# Shaping a minibinder for thymocyte nuclear protein 1

How does a small helical protein grip a surface rich in arginine? This site on thymocyte nuclear protein 1 mixes positive charges with polar amides, a tyrosine ring and patches of hydrocarbon, so a binder must balance charge pairing, hydrogen bonding and packing.

Target sequence: MKFSIDDLIKCPNSTSCWDGVRNYQARNILRDQMKVGHLCFFYHSNCKTPGIVGIVEVVKESYPDHTQFDKKNNHYDSLSTTEKPRWFMVDVKFVRKLERPITLPELKKLHEKHKSQNPKGPLANMALVARSRLSVQPVTKEEWDFILSLEKSSLE

Starting minibinder, 90 residues: QFKFKSKGKPTKAHLKIAKKLQKLRHKAADLLEDALDEINKVEKAVKDYYKKKGDKEMYKAADSAFFDILYELDAAYDEFDEFVRAFKAQ

All structures and outcomes here are computed rather than measured, and real binding may differ. Each mutant is compared with the baseline, the best design so far, and its changes are kept only if it becomes the new baseline.

## Mutant 1

What happens with F67Y and Y77V in the binder's helix 2?

Result: The mutant ranks worse. In the baseline, Phe67 lies against target residues including Ala127, Leu134 and Pro138, and Tyr77 meets target Tyr24. The mutant cannot be placed reliably, but a hydroxyl in that nonpolar patch or the loss of a ring could be responsible.

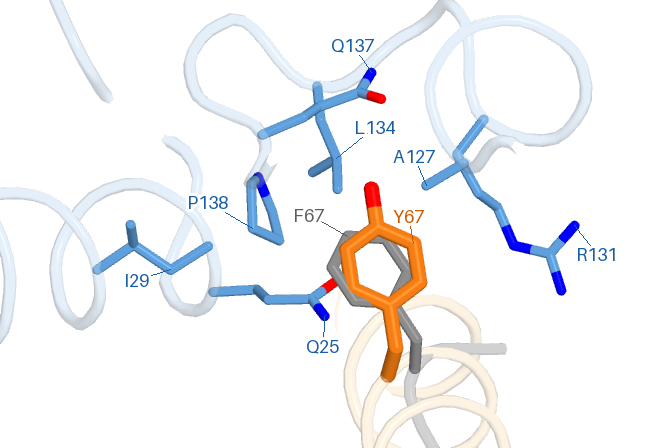
F67Y near target Ala127, Leu134 and Pro138, with the old side chain gray, the new one orange and target residues blue. The close-ups each come from a single predicted structure, whose polar contacts are dashed; some don't hold up in repeat predictions, and the text doesn't count them.

## Mutant 2

How do E33R, Y71F and A75G fare?

Result: Predicted binding is reduced, and the binding geometry is uncertain. The changes reverse the charge that pairs with target Arg27, remove a hydroxyl near target Arg133 and put flexible glycine in helix 2. Any of these might contribute.

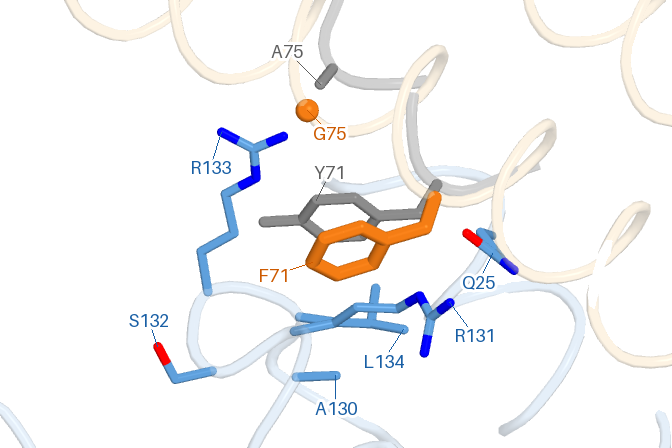
Y71F and A75G beside target Arg131, Arg133 and Leu134.

## Mutant 3

What if D30W, D74Y and D78H exchange acids for rings?

Result: This is a poorer predicted binder, with no dependable placement. The baseline's Asp30 and Asp78 pair with target Arg86 and Arg133, while its Asp74 hydrogen-bonds around target Asn23. Lost charge and added bulk are both plausible causes.

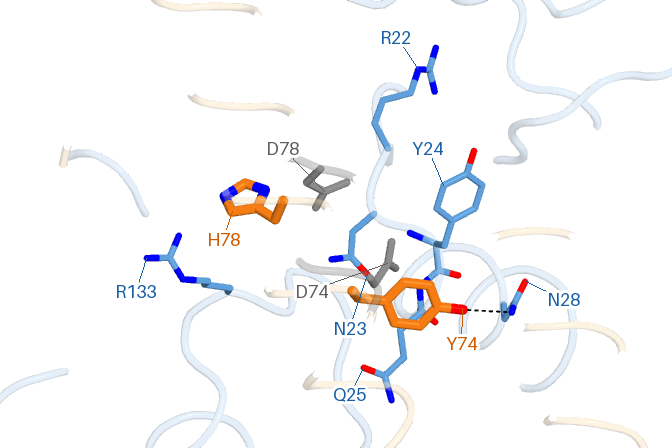
D74Y and D78H near target Asn23, Tyr24 and Arg133.

## Mutant 4

What do L32A and Y71P do?

Result: They are predicted to be damaging. The new contacts are uncertain, but alanine shortens a side chain that rests on target Tyr24. Proline removes the ring lying against target Arg131, Arg133 and Leu134, and may distort helix 2.

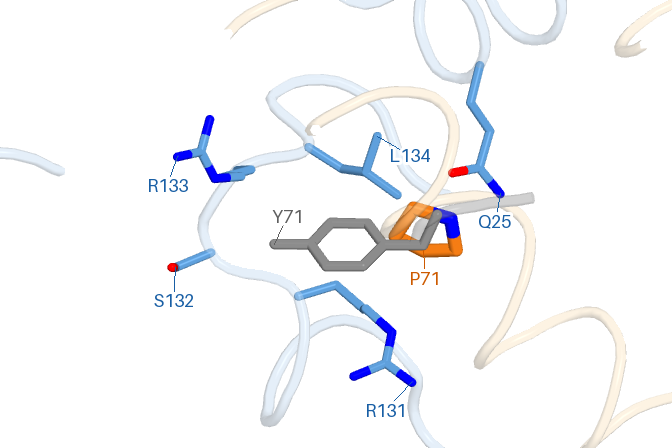
Y71P laid onto the baseline's pose, near target Arg131, Arg133 and Leu134.

## Mutant 5

Where do L70K, Y71F and D74V rank together?

Result: They rank far worse, without a trustworthy pose. Binder Leu70 originally touches target Gln25, and lysine there brings positive charge toward an already positive site. Valine cannot reproduce the aspartate's hydrogen bonds to the target backbone at Tyr24 and Gln25.

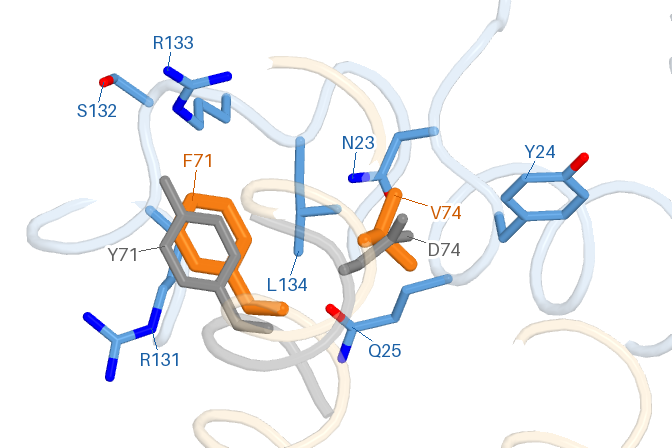
Y71F and D74V overlaid on the baseline's pose, by target Tyr24, Gln25 and Arg133.

## Mutant 6

How about A29M, Y71H and D78H?

Result: The mutant is predicted to bind worse, and its position is unresolved. Methionine enlarges a residue that only grazes target Tyr24, Leu79 and Arg86. The histidines replace a ring and an acid that both engage target Arg133.

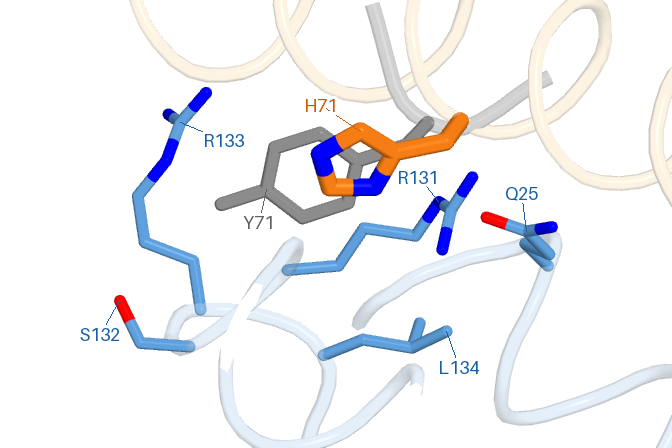
Y71H among target Gln25, Arg131 and Arg133.

## Mutant 7

What follows from A29E and L32N in helix 1?

Result: Predicted binding is reduced. Both changes put polar groups near target Tyr24, whose ring may prefer the original hydrocarbon, though there is no reliable complex to confirm this.

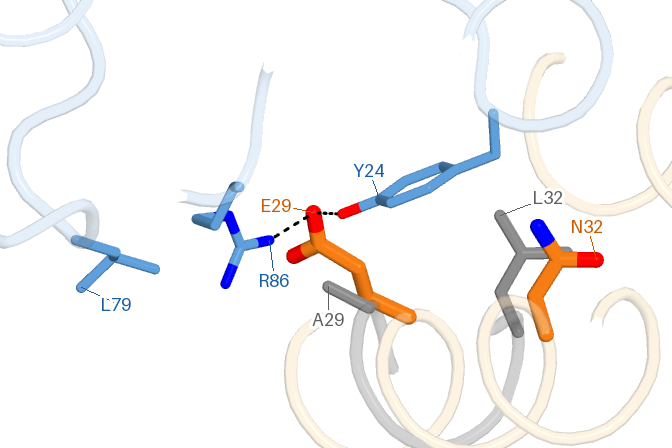
A29E and L32N near target Tyr24, Leu79 and Arg86.

## Mutant 8

What do the neighboring lysines of L70K and Y71K bring?

Result: This is a far poorer predicted binder, with no settled placement. Side chains that rest on target Gln25, Arg131 and Arg133 become positive, so repulsion is a reasonable guess. Mutant 5 shares L70K, but neither isolates it.

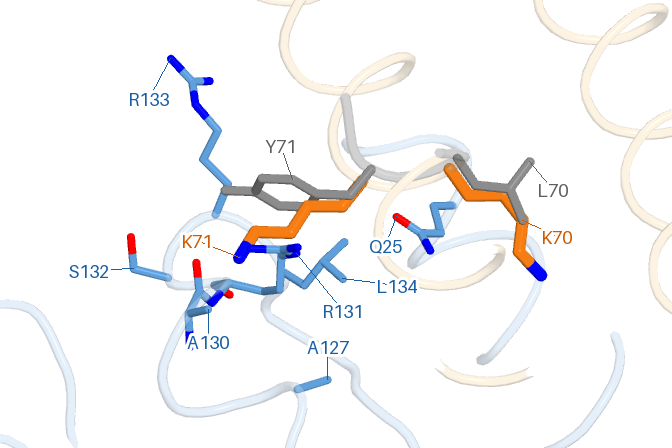
Y71K and L70K superimposed on the baseline's pose, near target Gln25, Arg131 and Arg133.

## Mutant 9

How does the design respond to D74S, D78M and E79D?

Result: It ranks far better and becomes the baseline. Ser74 keeps a hydrogen bond to the backbone of target Gln25 but gives up the aspartate's other contacts. Met78 trades a salt bridge for packing against target Asn23 and Arg133, while Asp79 still pairs with that arginine.

The binder's Ala75 now also rests on Arg133, and its Glu82 gains a salt bridge there. Arginine has a hydrocarbon stem and a charged tip, so this mixture may suit it better than acids alone. No single change can take the credit.

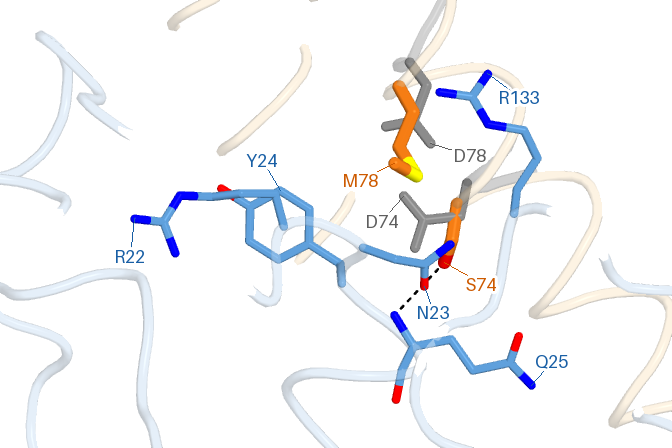
D74S and D78M beside target Asn23, Gln25 and Arg133.

## Mutant 10

What is the effect of L70V and Y71H?

Result: Predicted binding is essentially unchanged, so the baseline stays. Val70 still touches target Gln25, but His71 keeps only the packing against target Arg131, and binder Ala75 loses its contact with target Arg133. A new hydrogen bond from binder Glu33 to target Tyr24 may compensate.

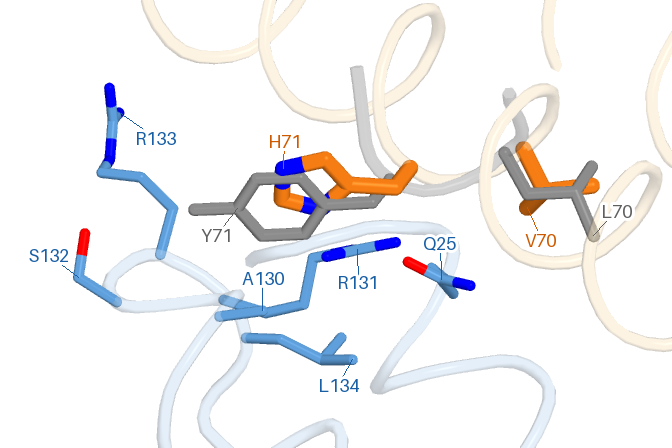
Y71H and L70V near target Gln25, Arg131 and Arg133.

## Mutant 11

What comes of L70M and A75S?

Result: Predicted binding is improved, and both changes enter the baseline. Met70 lies against target Gln25, as leucine did. Ser75 exchanges packing against target Arg133 for a backbone hydrogen bond. That bond or methionine's flexible reach could explain the gain.

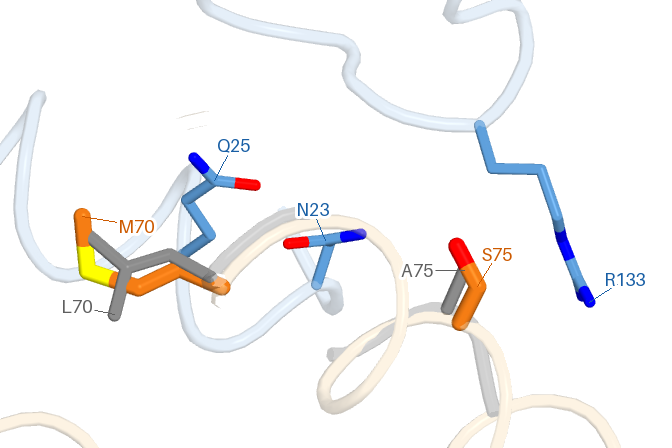
A75S and L70M with target Asn23, Gln25 and Arg133.

## Mutant 12

How do Q22W, R25L and M70T compare?

Result: The mutant ranks far worse. Trp22 loses the hydrogen bond to target Ser78, and Leu25 gives up the arginine's hold on target Asp77, Ser78 and Leu79. The binder's His26 and Glu33 also lose their bonds to target Arg86. Thr70 still meets target Gln25, which suggests the trouble lies in helix 1.

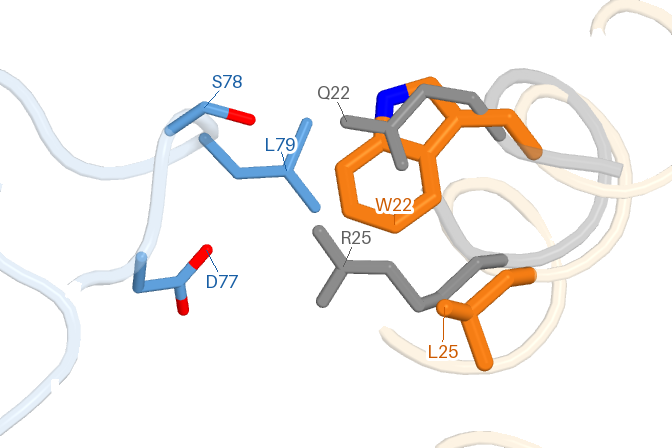
R25L and Q22W facing target Asp77, Ser78 and Leu79.

## Mutant 13

What happens when Q22K joins A29L?

Result: Predicted binding is greatly reduced. Leu29 keeps contact with target Tyr24 and adds Arg86, but Lys22 loses the bond to target Ser78. Although unchanged, binder Arg25 also lets go of the target's Asp77–Leu79 loop, perhaps because the larger leucine nudges helix 1 away.

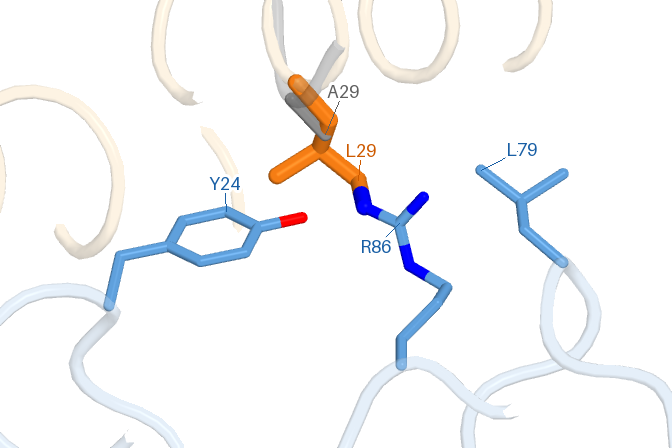
A29L near target Tyr24, Leu79 and Arg86.

## Mutant 14

Where do L36R, D37A and D79P lead?

Result: They are predicted to be very damaging, leaving no credible pose. The changes replace a leucine resting on target Tyr24, an acid skimming target Asn28 and an acid paired with target Arg133. A more positive binder or a proline-strained helix could account for this.

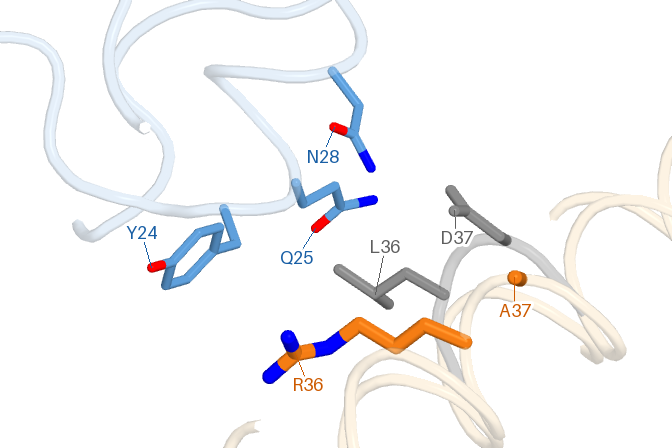
L36R and D37A mapped onto the baseline's pose, beside target Tyr24, Gln25 and Asn28.

## Mutant 15

What about F2Y and H26K?

Result: The pair is predicted to be tolerated, ranking about level, and is not kept. Binder position 2, in a loop, makes no lasting target contact with either ring. Lys26 retains packing against target Leu79, but replaces a hydrogen bond to target Arg86 with a nearby like charge, at little apparent cost.

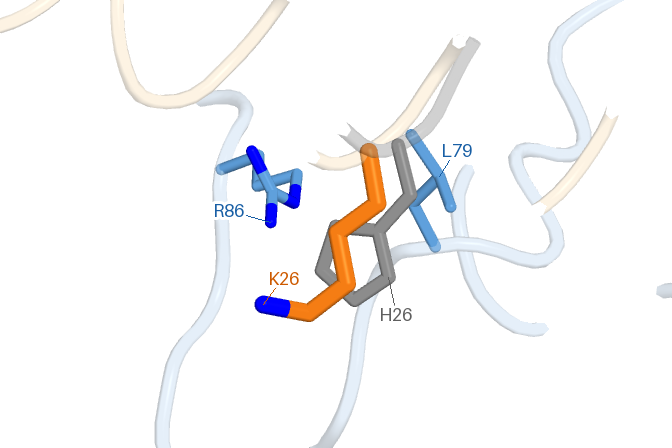
H26K next to target Leu79 and Arg86.

## Mutant 16

How does R25M perform with S74N?

Result: The mutant is predicted to bind far worse. Met25 loses hold of the target's Asp77–Leu79 loop, and neighboring bonds to target Ser78 and Arg86 disappear. Asn74 bonds to target Asn23 instead of the Gln25 backbone. The resemblance to mutant 12 points toward the loss of Arg25, without proving it.

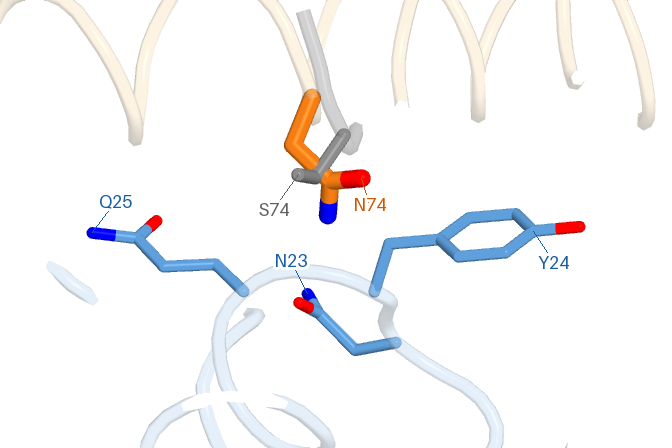
S74N beside target Asn23, Tyr24 and Gln25.

## Mutant 17

What do E33F, F67L and E82R produce?

Result: They give a far poorer predicted binder, in a shifted pose. Phe33 touches target Tyr24, Arg86 and Trp87 but forfeits salt bridges to Arg27 and Arg86. Leu67 reaches only target Arg131 and Leu134, and Arg82 loses the pairing with target Arg133. New contacts elsewhere, with target Tyr24 and Tyr76, apparently cannot make up the difference.

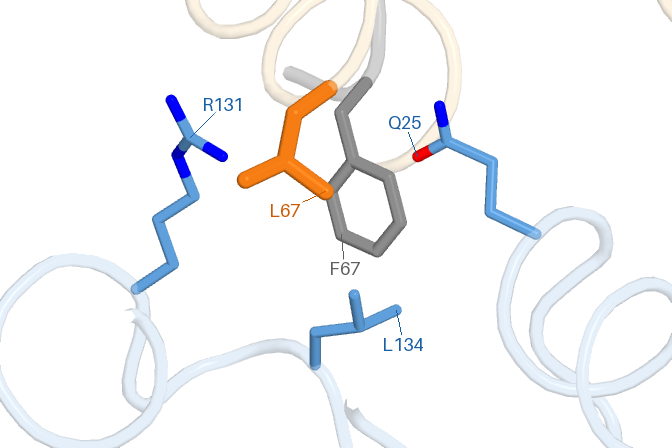
F67L near target Gln25, Arg131 and Leu134, with the old binder laid onto the new pose.

## What this target wants

The best design is mutant 11, which carries L70M, D74S, A75S, D78M and E79D. It ranks far better than the start, and its interface is predicted with confidence.

Final sequence: QFKFKSKGKPTKAHLKIAKKLQKLRHKAADLLEDALDEINKVEKAVKDYYKKKGDKEMYKAADSAFFDIMYELSSAYMDFDEFVRAFKAQ

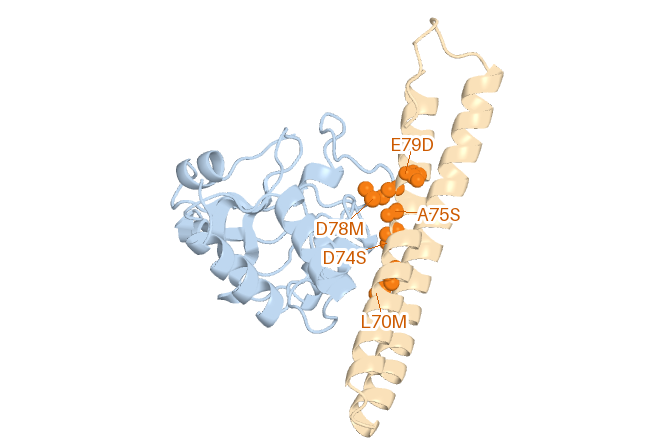
The final complex, with the target pale blue, the binder pale orange and side chains that differ from the start as orange spheres.

On helix 2, the predictions favor surrounding target Arg133 with mixed chemistry: packing from Met78, a backbone hydrogen bond from Ser75, and acids at 79 and 82. Small, polar Ser74 and uncharged Met70 suit target Gln25. The ring of Phe67 covers the nonpolar patch, and Asp68 pairs with target Arg131. Position 71 holds a ring, either tyrosine or, in mutant 10's setting, histidine.

On helix 1, they favor Gln22 and Arg25 bonding to the target's Asp77–Leu79 loop, and acids at 30 and 33 facing target Arg86 and Arg27. Small Ala29 joins Leu32, Leu36 and helix 2's Tyr77 around target Tyr24.

Since every mutant combines changes, these preferences are inferences. The predictions generally disfavor helical prolines, positive charge at binder positions 33, 36, 70, 71 or 82, and changes that detach Arg25 from the target loop.